Engineer: How does an antibody grip a surface where hydrophobic side chains lie among lysines, aspartates and a histidine? That is the problem at this site on a glyoxalase-like domain-containing protein.

The target sequence is: MTKIIKLFKFGGKIMSETKNDKDFSIRICSIVIDCKDANTLADFYANLLGWQKHADNPEWISVRKPGIYPFLLFQEEAYYKAPVWPDTPNEQQKSIHFDFAVSDVKKAIHHAIDCGATVAPVQFSEDWTVMIDPAGHPFCICQG

The starting antibody Fv is: VH: EVQLVESGGGLIQPGGSLRLSCAASGLTEGLLKMSWVRQAPGKGLEWVSVIVTDELLDYADSVKGRFTISRDNSKNTLYLQMNSLRAEDTAVYYCARLRYEPDSWGQGTLVTVSS VL: DIQMTQSPSSLSASVGDRVTITCQASQDVMFLVNWYQQKPGKAPKLLIYDIDTLQTGVPSRFSGSGSGTDFTFTISSLQPEDIATYYCQQTFSPEGTFGQGTRLEIK

This is the structural model for those sequences.
């Protein structure tokens, strides 16, 4: 391996020493999404994004587009419990979520609904719309 | 252009069963979200059922447990299996792809439940 | 279920009149409201989607307005061919509930 990385940058200001030939790199290869029914949830995101579903391993269903990272991976959890929206004390809390930037918000909301999402009953902003995926995960549609 | 054609309606006695079919043509994205909507004679439109995927589907309370929506994507055909039919199920049944642009409706098929 | 309460149930007007039909949702449905025209013996036809956007080929005398829970459908100058029953629909939830309809007649 002969890749050389010449520069680190943090906030455009303070950088520690850059490296010699033994630099390392990090990238997000996949995002794992917990659910009760991986096939159903994978179908939703494949249809939403126009990406390909791959069920090569029954324990790890993926949704991906060639050359695009990260992959989406869908993992069935025996004790999966959908988040409660909006946030409510002592109920299952939401965690990491997607923000999807779209060219047309109304068309994207309709497309998401046609794929199996619902509109979250409580909205807090005019700048984004909260949707609920088939597993109960909230996600946002934003004007890009 | 999407075209939807319903079939399978007819006259049936209470307690009987019918299976409605909706043949779709001109689809570019497959069936995706499909609905059944009915209209009793002289009455308004009533949503009956929706299917988004084989696992994401729902029914009006008035038909839940008696009707089953399904589809065969290889034939671009939507189905409504109607069991335990009642007089109040008498209506024209439309299949519809209720997208905001464009929507598509079949011509409707009449189901009459009468003893 | 989201209820769509449509008013009036029937309406009689003269050619050239401005016609207004209202629809009230039982909860906030955002912009997800459609208006349909249905002539006797025919399937419904989408006229307006997302409150105020005219479907392709629909005459400009048709319009829609509203927000949240209160929505209005207007024909600015009634024409003889506008005899029909008109329905609102919410598309916020999967059940896509319709209003009960407004039968429009020409005097």
């Amino acid at each position: 391996m002969t890749k050389i990385i010449k520069l680190f940058k943090f906030g455009g200001k303070i950088m520690s020493e850059t490296k010699n030939d033994k630099d390392f790199s990090i990238r997000i290869c996949s995002i794992v999404i917990d659910c009760k029914d991986a096939n159903t949830l994978a179908d939703f995101y494949a249809n939403l994004l126009g990406w390909q579903k791959h069920a090569d391993n029954p324990e790890w269903i993926s949704v991906r587009k060639p050359g695009i990272y990260p992959f989406l991976l869908f993992q069935e959890e025996a004790y999966y419990k959908a988040p409660v929206w909006p946030d409510t004390p002592n109920e299952q809390q939401k965690s990491i979520h997607f923000d999807f930037a779209v060219s047309d918000v109304k068309k994207a909301i309709h497309h998401a609904i046609d794929c199996g999402a619902t509109v979250a009953p409580v909205q807090f902003s005019e700048d984004w719309t909260v949707m609920i995926d088939p597993a109960g995960h909230p996600f946002c549609i934003c004007q890009g | 252009e999407v075209q939807l054609v319903e079939s399978g309606g007819g006259l049936i006695q209470p307690g009987g069963s019918l299976r409605l079919s909706c043949a779709a043509s001109g689809l570019t994205e497959g069936l995706l979200k499909m609905s059944w909507v009915r209209q009793a004679p002289g009455k308004g439109l009533e949503w009956v059922s929706v299917i988004v995927t084989d696992e994401l589907l729902d029914y009006a309370d008035s038909v839940k447990g008696r009707f089953t929506i399904s589809r065969d994507n290889s034939k671009n055909t939507l189905y409504l299996q109607m069991n335990s039919l009642r007089a109040e199920d008498t209506a024209v049944y439309y299949c519809a792809r209720l997208r905001y642009e464009p929507d598509s409706w079949g011509q409707g098929t009449l189901v009459t439940v009468s003893s | 279920d989201i209820q769509m309460t449509q008013s009036p149930s029937s309406l009689s007007a003269s050619v050239g009149d401005r016609v207004t039909i209202t629809c009230q949702a039982s909860q906030d449905v955002m912009f997800l409201v459609n208006w349909y025209q249905q002539k006797p013996g025919k399937a419904p036809k989408l006229l307006i989607y997302d409150i105020d956007t005219l479907q392709t080929g629909v005459p400009s005398r048709f319009s829609g307005s509203g927000s949240g829970t209160d929505f209005t459908f207007t024909i600015s100058s009634l024409q003889p061919e506008d005899i029909a029953t008109y329905y609102c629909q919410q598309t916020f939830s999967p059940e896509g509930t319709f209003g009960q309809g407004t039968r429009l007649e020409i005097k």

Analyst: Structures and the effects of each substitution are inferred from computation, not measured. Numbering is sequential along each chain, with no antibody scheme.

At the start, heavy-chain K33 and R99 meet target D114, heavy-chain Y100 lies against target K107 and H110, and heavy-chain L56 covers target T40 and P134. Light-chain F31 rests on target K106 and I109, light-chain D50 hydrogen-bonds to target H110, and light-chain F92 sits on target V119. Each round is compared with the reference, the best design so far.

Engineer: What does heavy-chain K33->R/Y100->R do?

Analyst: It is predicted to be deleterious. Heavy-chain R33 gains a hydrogen bond to the backbone of target I113, but heavy-chain R100 holds neither of the tyrosine's contacts. A positive charge may be unwelcome beside target K107, though the two substitutions are not separated.

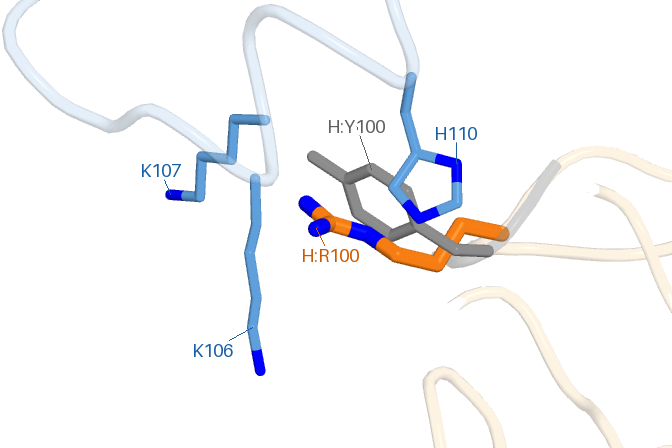
Heavy-chain Y100->R near target K106, K107 and H110, with the old side chain gray, the new one orange and target residues blue. Here and below, any dashes link polar atoms that lie close in one sampled model; only those that persist from model to model count as bonds in the text.

Engineer: And heavy-chain V52->L with light-chain L32->F/T91->N?

Analyst: The calculation strongly disfavors it. No reliable binding arrangement emerges, so the new contacts are unknown. Both light-chain positions originally skim target H110 and I113, where a phenyl ring might lack room.

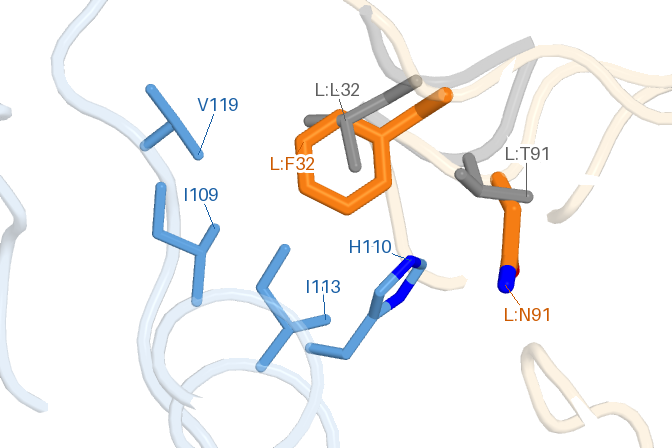
Light-chain L32->F/T91->N beside target I109, H110, I113 and V119.

Engineer: How about heavy-chain L56->K with light-chain F92->V?

Analyst: That is predicted to be highly deleterious. The lysine leaves target T40 and P134 and only grazes target G116, while the small valine hardly reaches target V119. Losing nonpolar packing in two places probably explains the cost.

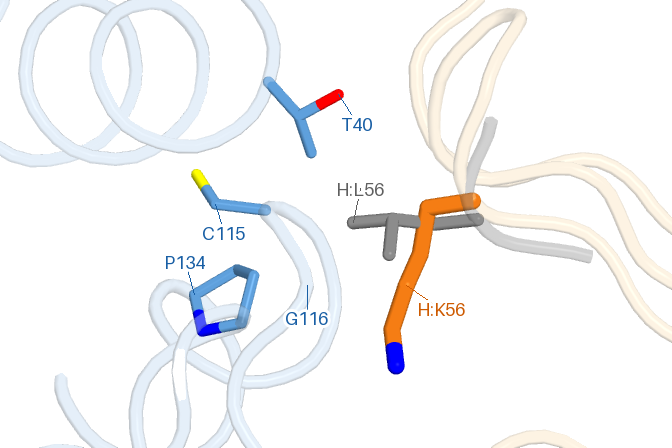
Heavy-chain L56->K with target T40, C115, G116 and P134.

Engineer: What comes of heavy-chain E55->Q/R99->T with light-chain F92->I?

Analyst: The round is predicted to be neutral, so the start remains the reference. Glutamine removes a negative charge near target D37, threonine trades the salt bridge to target D114 for packing, and isoleucine still covers target V119. Each may be tolerated, or gains and losses may cancel.

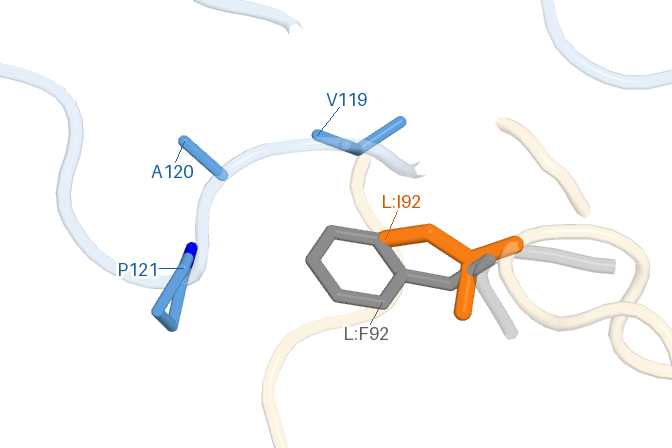
Light-chain F92->I beside target V119, A120 and P121.

Engineer: Take heavy-chain V52->I with light-chain V33->F.

Analyst: This pair is favored by the calculation and becomes the reference. In CDR-H2, isoleucine keeps the valine's contact with target C115 and, being one carbon larger, also reaches target G116. Light-chain position 33 has no lasting target contact before or after, although it could help indirectly by shaping CDR-L1.

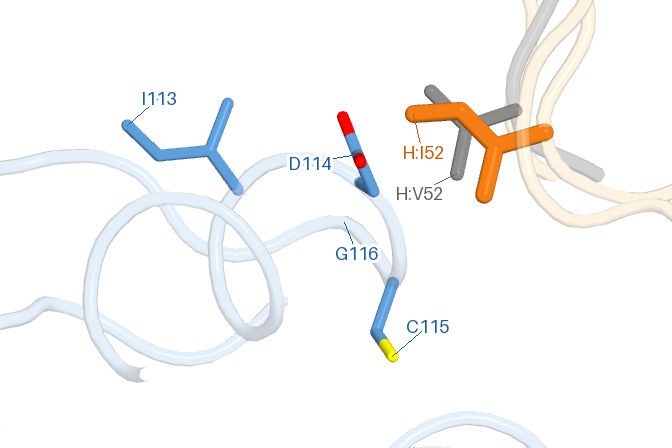
Heavy-chain V52->I against target I113, D114, C115 and G116.

Engineer: From there, what about heavy-chain K33->R/R99->Y with light-chain T91->G?

Analyst: It is disfavored by the calculation. Heavy-chain R33 retains the salt bridge that lysine makes to target D114 in this reference and adds a backbone hydrogen bond to target I113. However, heavy-chain Y99 cannot replace the arginine's salt bridge, and heavy-chain Y100 slips off target K107. The bulky new ring may unsettle CDR-H3. The glycine only brushes target I113.

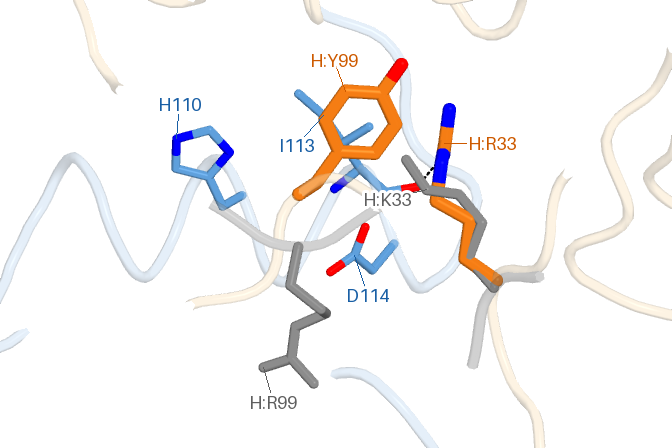
Heavy-chain K33->R/R99->Y near target H110, I113 and D114.

Engineer: What happens with light-chain L32->W/D50->S/T91->S?

Analyst: A large deleterious effect is predicted, and the complex cannot be placed with confidence. In the reference, light-chain L32 rests on target I113 and light-chain D50 hydrogen-bonds to target H110. Tryptophan might crowd the first contact, and serine might be too short for the second.

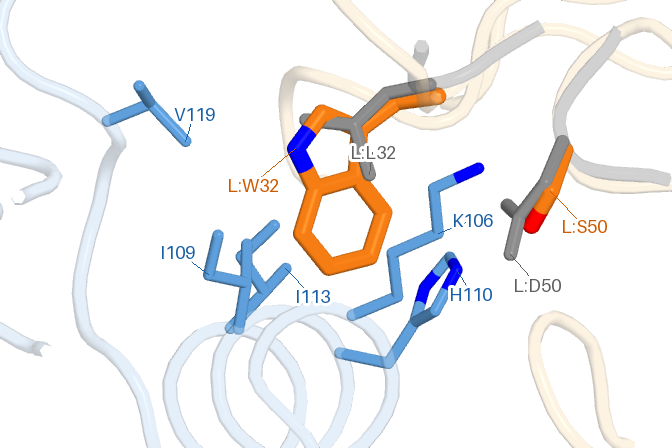
Light-chain L32->W/D50->S overlaid on the reference pose, near target I109, H110 and I113.

Engineer: And light-chain F31->L/T91->G/F92->L?

Analyst: The calculation strongly disfavors this set, leaving no dependable pose. Two rings disappear together, one from target K106 and I109 and the other from target V119. Leucine is also hydrophobic, but it may not replace their broad, flat surfaces.

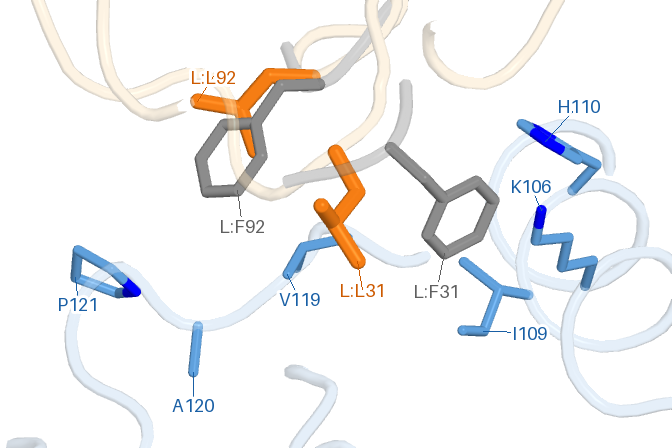
Light-chain F31->L/F92->L with target K106, I109, V119 and P121.

Engineer: How does heavy-chain L32->P/Y100->R with light-chain F92->L fare?

Analyst: It is predicted to be deleterious, and the contacts do not explain why. This time the arginine stays against target K107 and H110, the leucine holds target V119, and light-chain L32 even gains target H110. Heavy-chain position 32 makes no stable contact either way, though proline could distort its loop.

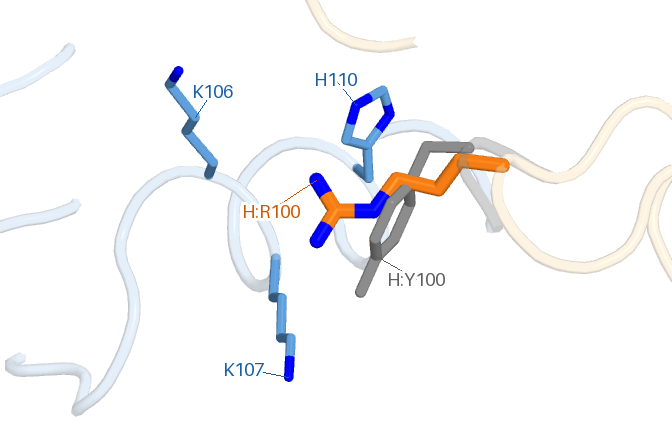
Heavy-chain Y100->R beside target K106, K107 and H110.

Engineer: Consider light-chain F31->L/L32->S/F92->M.

Analyst: That combination is heavily disfavored by the calculation. Its pose is too uncertain to read. The original side chains cover target K106, I109, I113 and V119, so removing both rings and adding a small polar residue plausibly strips away much of the light-chain hydrophobic surface.

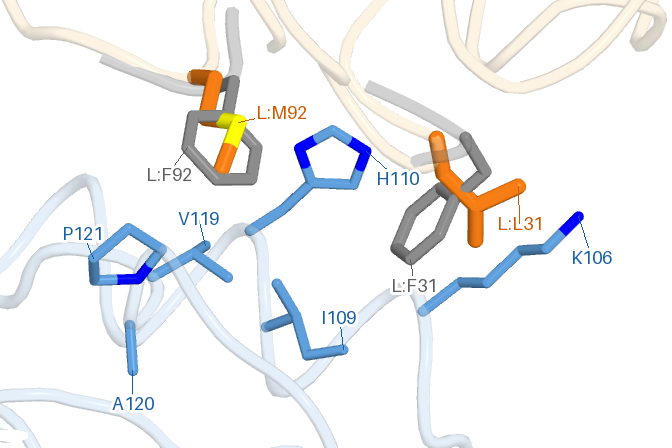
Light-chain F31->L/F92->M laid onto the reference pose, with target K106, I109, V119 and P121.

Engineer: What about heavy-chain K33->R/R99->S with light-chain G96->I?

Analyst: This is predicted to be beneficial, and all three enter the reference. Heavy-chain R33 maintains packing and a salt bridge with target D114, while heavy-chain S99 lets go of it, so the second bridge appears dispensable here. Light-chain I96 has no persistent target contact, but light-chain F92 now extends to target P121, perhaps through a shift in CDR-L3. Heavy-chain E55 also comes close to the like-charged target D37. Since the same arginine appears in two disfavored rounds, its partners seem to matter.

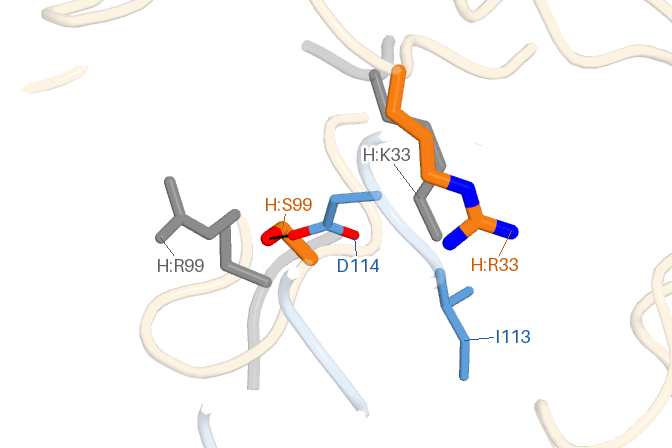
Heavy-chain K33->R/R99->S next to target I113 and D114.

Engineer: Then heavy-chain L32->M/L56->V with light-chain L32->I?

Analyst: The prediction is strongly deleterious. Methionine gains packing on target N47, but the shorter valine loses target P134 and scarcely reaches target T40. The isoleucine sits only loosely by target I113, and light-chain F92 loses target P121. Both leucine replacements branch closer to the backbone, suggesting that shape matters as well as hydrophobicity.

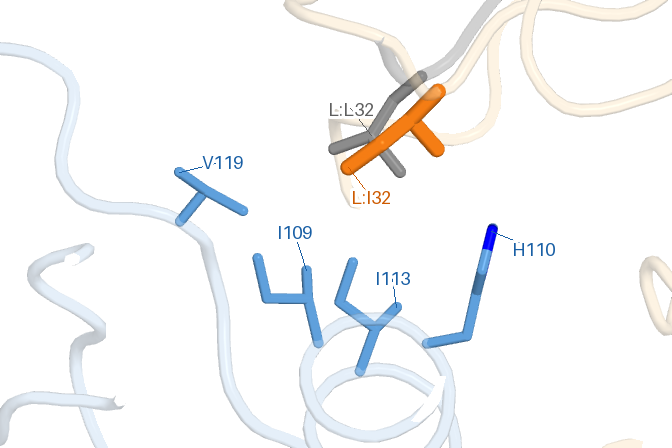
Light-chain L32->I among target I109, H110, I113 and V119.

Engineer: What follows from heavy-chain I52->V/Y100->G with light-chain F31->Y?

Analyst: The calculation disfavors it by a wide margin. Glycine gives up the packing on target K107 and H110. Light-chain Y31 keeps target K106 and I109 but loses the contact with target H110 that phenylalanine has in this reference. The valine preserves its position's contacts and light-chain D50 gains target K106, so uncovering the histidine is a plausible cause.

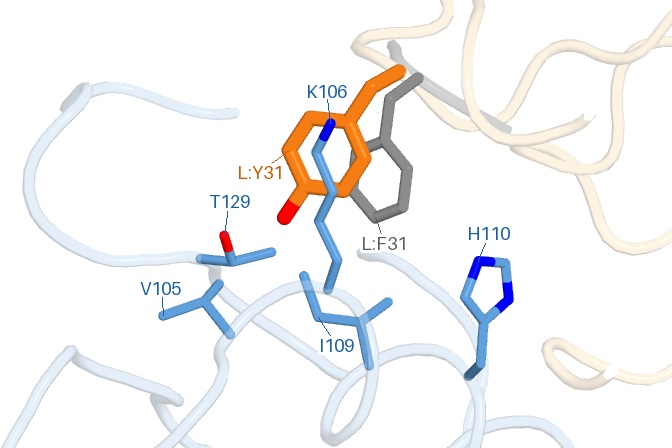
Light-chain F31->Y near target V105, K106, I109, H110 and T129.

Engineer: And heavy-chain L56->W/Y100->D with light-chain T91->L?

Analyst: This round is predicted to be severely deleterious. Tryptophan meets target G116 instead of T40 and P134. Aspartate finds no steady partner despite the positive charge on target K107, suggesting that charge cannot stand in for the ring. Light-chain L91 makes only glancing contact, and light-chain F31 loses target H110.

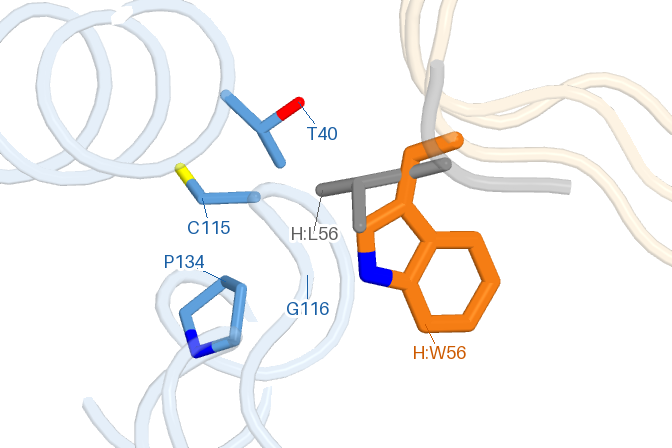
Heavy-chain L56->W beside target T40, C115, G116 and P134.

Engineer: What does heavy-chain R33->L/Y100->F with light-chain L32->F give?

Analyst: It is sharply disfavored by the calculation, with no trustworthy placement. Leucine cannot form the salt bridge to target D114, heavy-chain F100 lacks the tyrosine hydroxyl, and light-chain F32 may crowd target I113. Any of these could contribute.

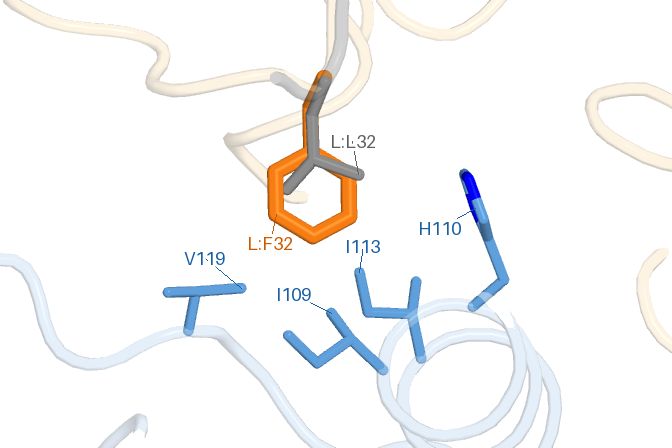
Light-chain L32->F superimposed on the reference pose, by target I109, H110, I113 and V119.

Engineer: How about heavy-chain E55->T with light-chain T91->G/E95->P?

Analyst: The calculation favors it, making it the reference. Threonine removes the negative charge near target D37 and hydrogen-bonds to target T40, where glutamate only packs. Light-chain G91 just grazes target I113 and light-chain P95 has no steady contact, so any help from them may come through loop shape. Heavy-chain I52 loses target G116. The threonine offers the clearest explanation, but its effect is not isolated.

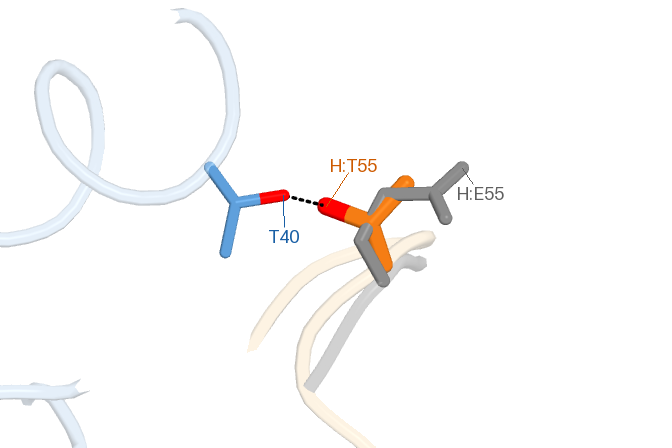
Heavy-chain E55->T beside target T40.

Engineer: Which design comes out best overall?

Analyst: This last reference, which the calculation strongly favors over the start and whose interface is confidently predicted. It carries heavy-chain K33->R/V52->I/E55->T/R99->S and light-chain V33->F/T91->G/E95->P/G96->I.

Its sequence is: VH: EVQLVESGGGLIQPGGSLRLSCAASGLTEGLLRMSWVRQAPGKGLEWVSVIITDTLLDYADSVKGRFTISRDNSKNTLYLQMNSLRAEDTAVYYCARLSYEPDSWGQGTLVTVSS VL: DIQMTQSPSSLSASVGDRVTITCQASQDVMFLFNWYQQKPGKAPKLLIYDIDTLQTGVPSRFSGSGSGTDFTFTISSLQPEDIATYYCQQGFSPPITFGQGTRLEIK

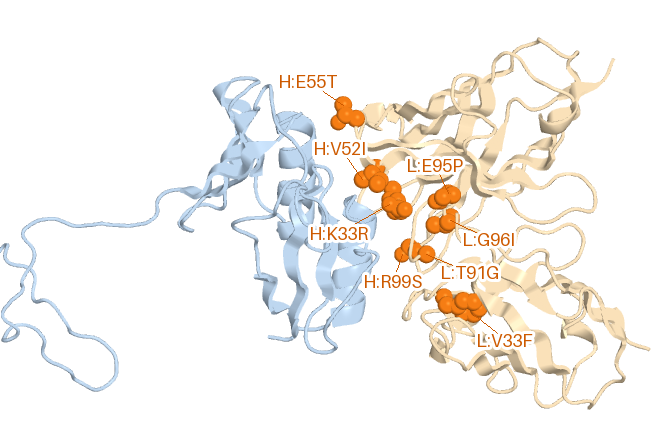
The final complex, with the target pale blue, the binder pale orange and side chains that differ from the start as orange spheres.

Engineer: So what does this target want from a binder?

Analyst: The predictions favor closely fitted hydrophobic packing with a few polar anchors, though grouped substitutions make each preference an inference. On the light-chain side, that means aromatic F31 on target K106 and I109, L32 on target I113, and P94 on target T118. Light-chain F92 covers target V119 and P121, with isoleucine tolerated there in one combination. Target H110 takes a hydrogen bond from light-chain D50 and packing from heavy-chain Y100.

On the heavy-chain side, the predictions favor positively charged R33 by target D114 and the backbone of target I113, aliphatic I52 on target C115, uncharged T55 hydrogen-bonding to target T40, and L56 spanning target T40 and P134. Heavy-chain position 99 can be small.

Avoid replacing light-chain L32, light-chain F31 or heavy-chain L56, since every round that does so is strongly disfavored by the calculation, even with similar side chains. Keep heavy-chain Y100 too, as every set that changes it is predicted to be deleterious.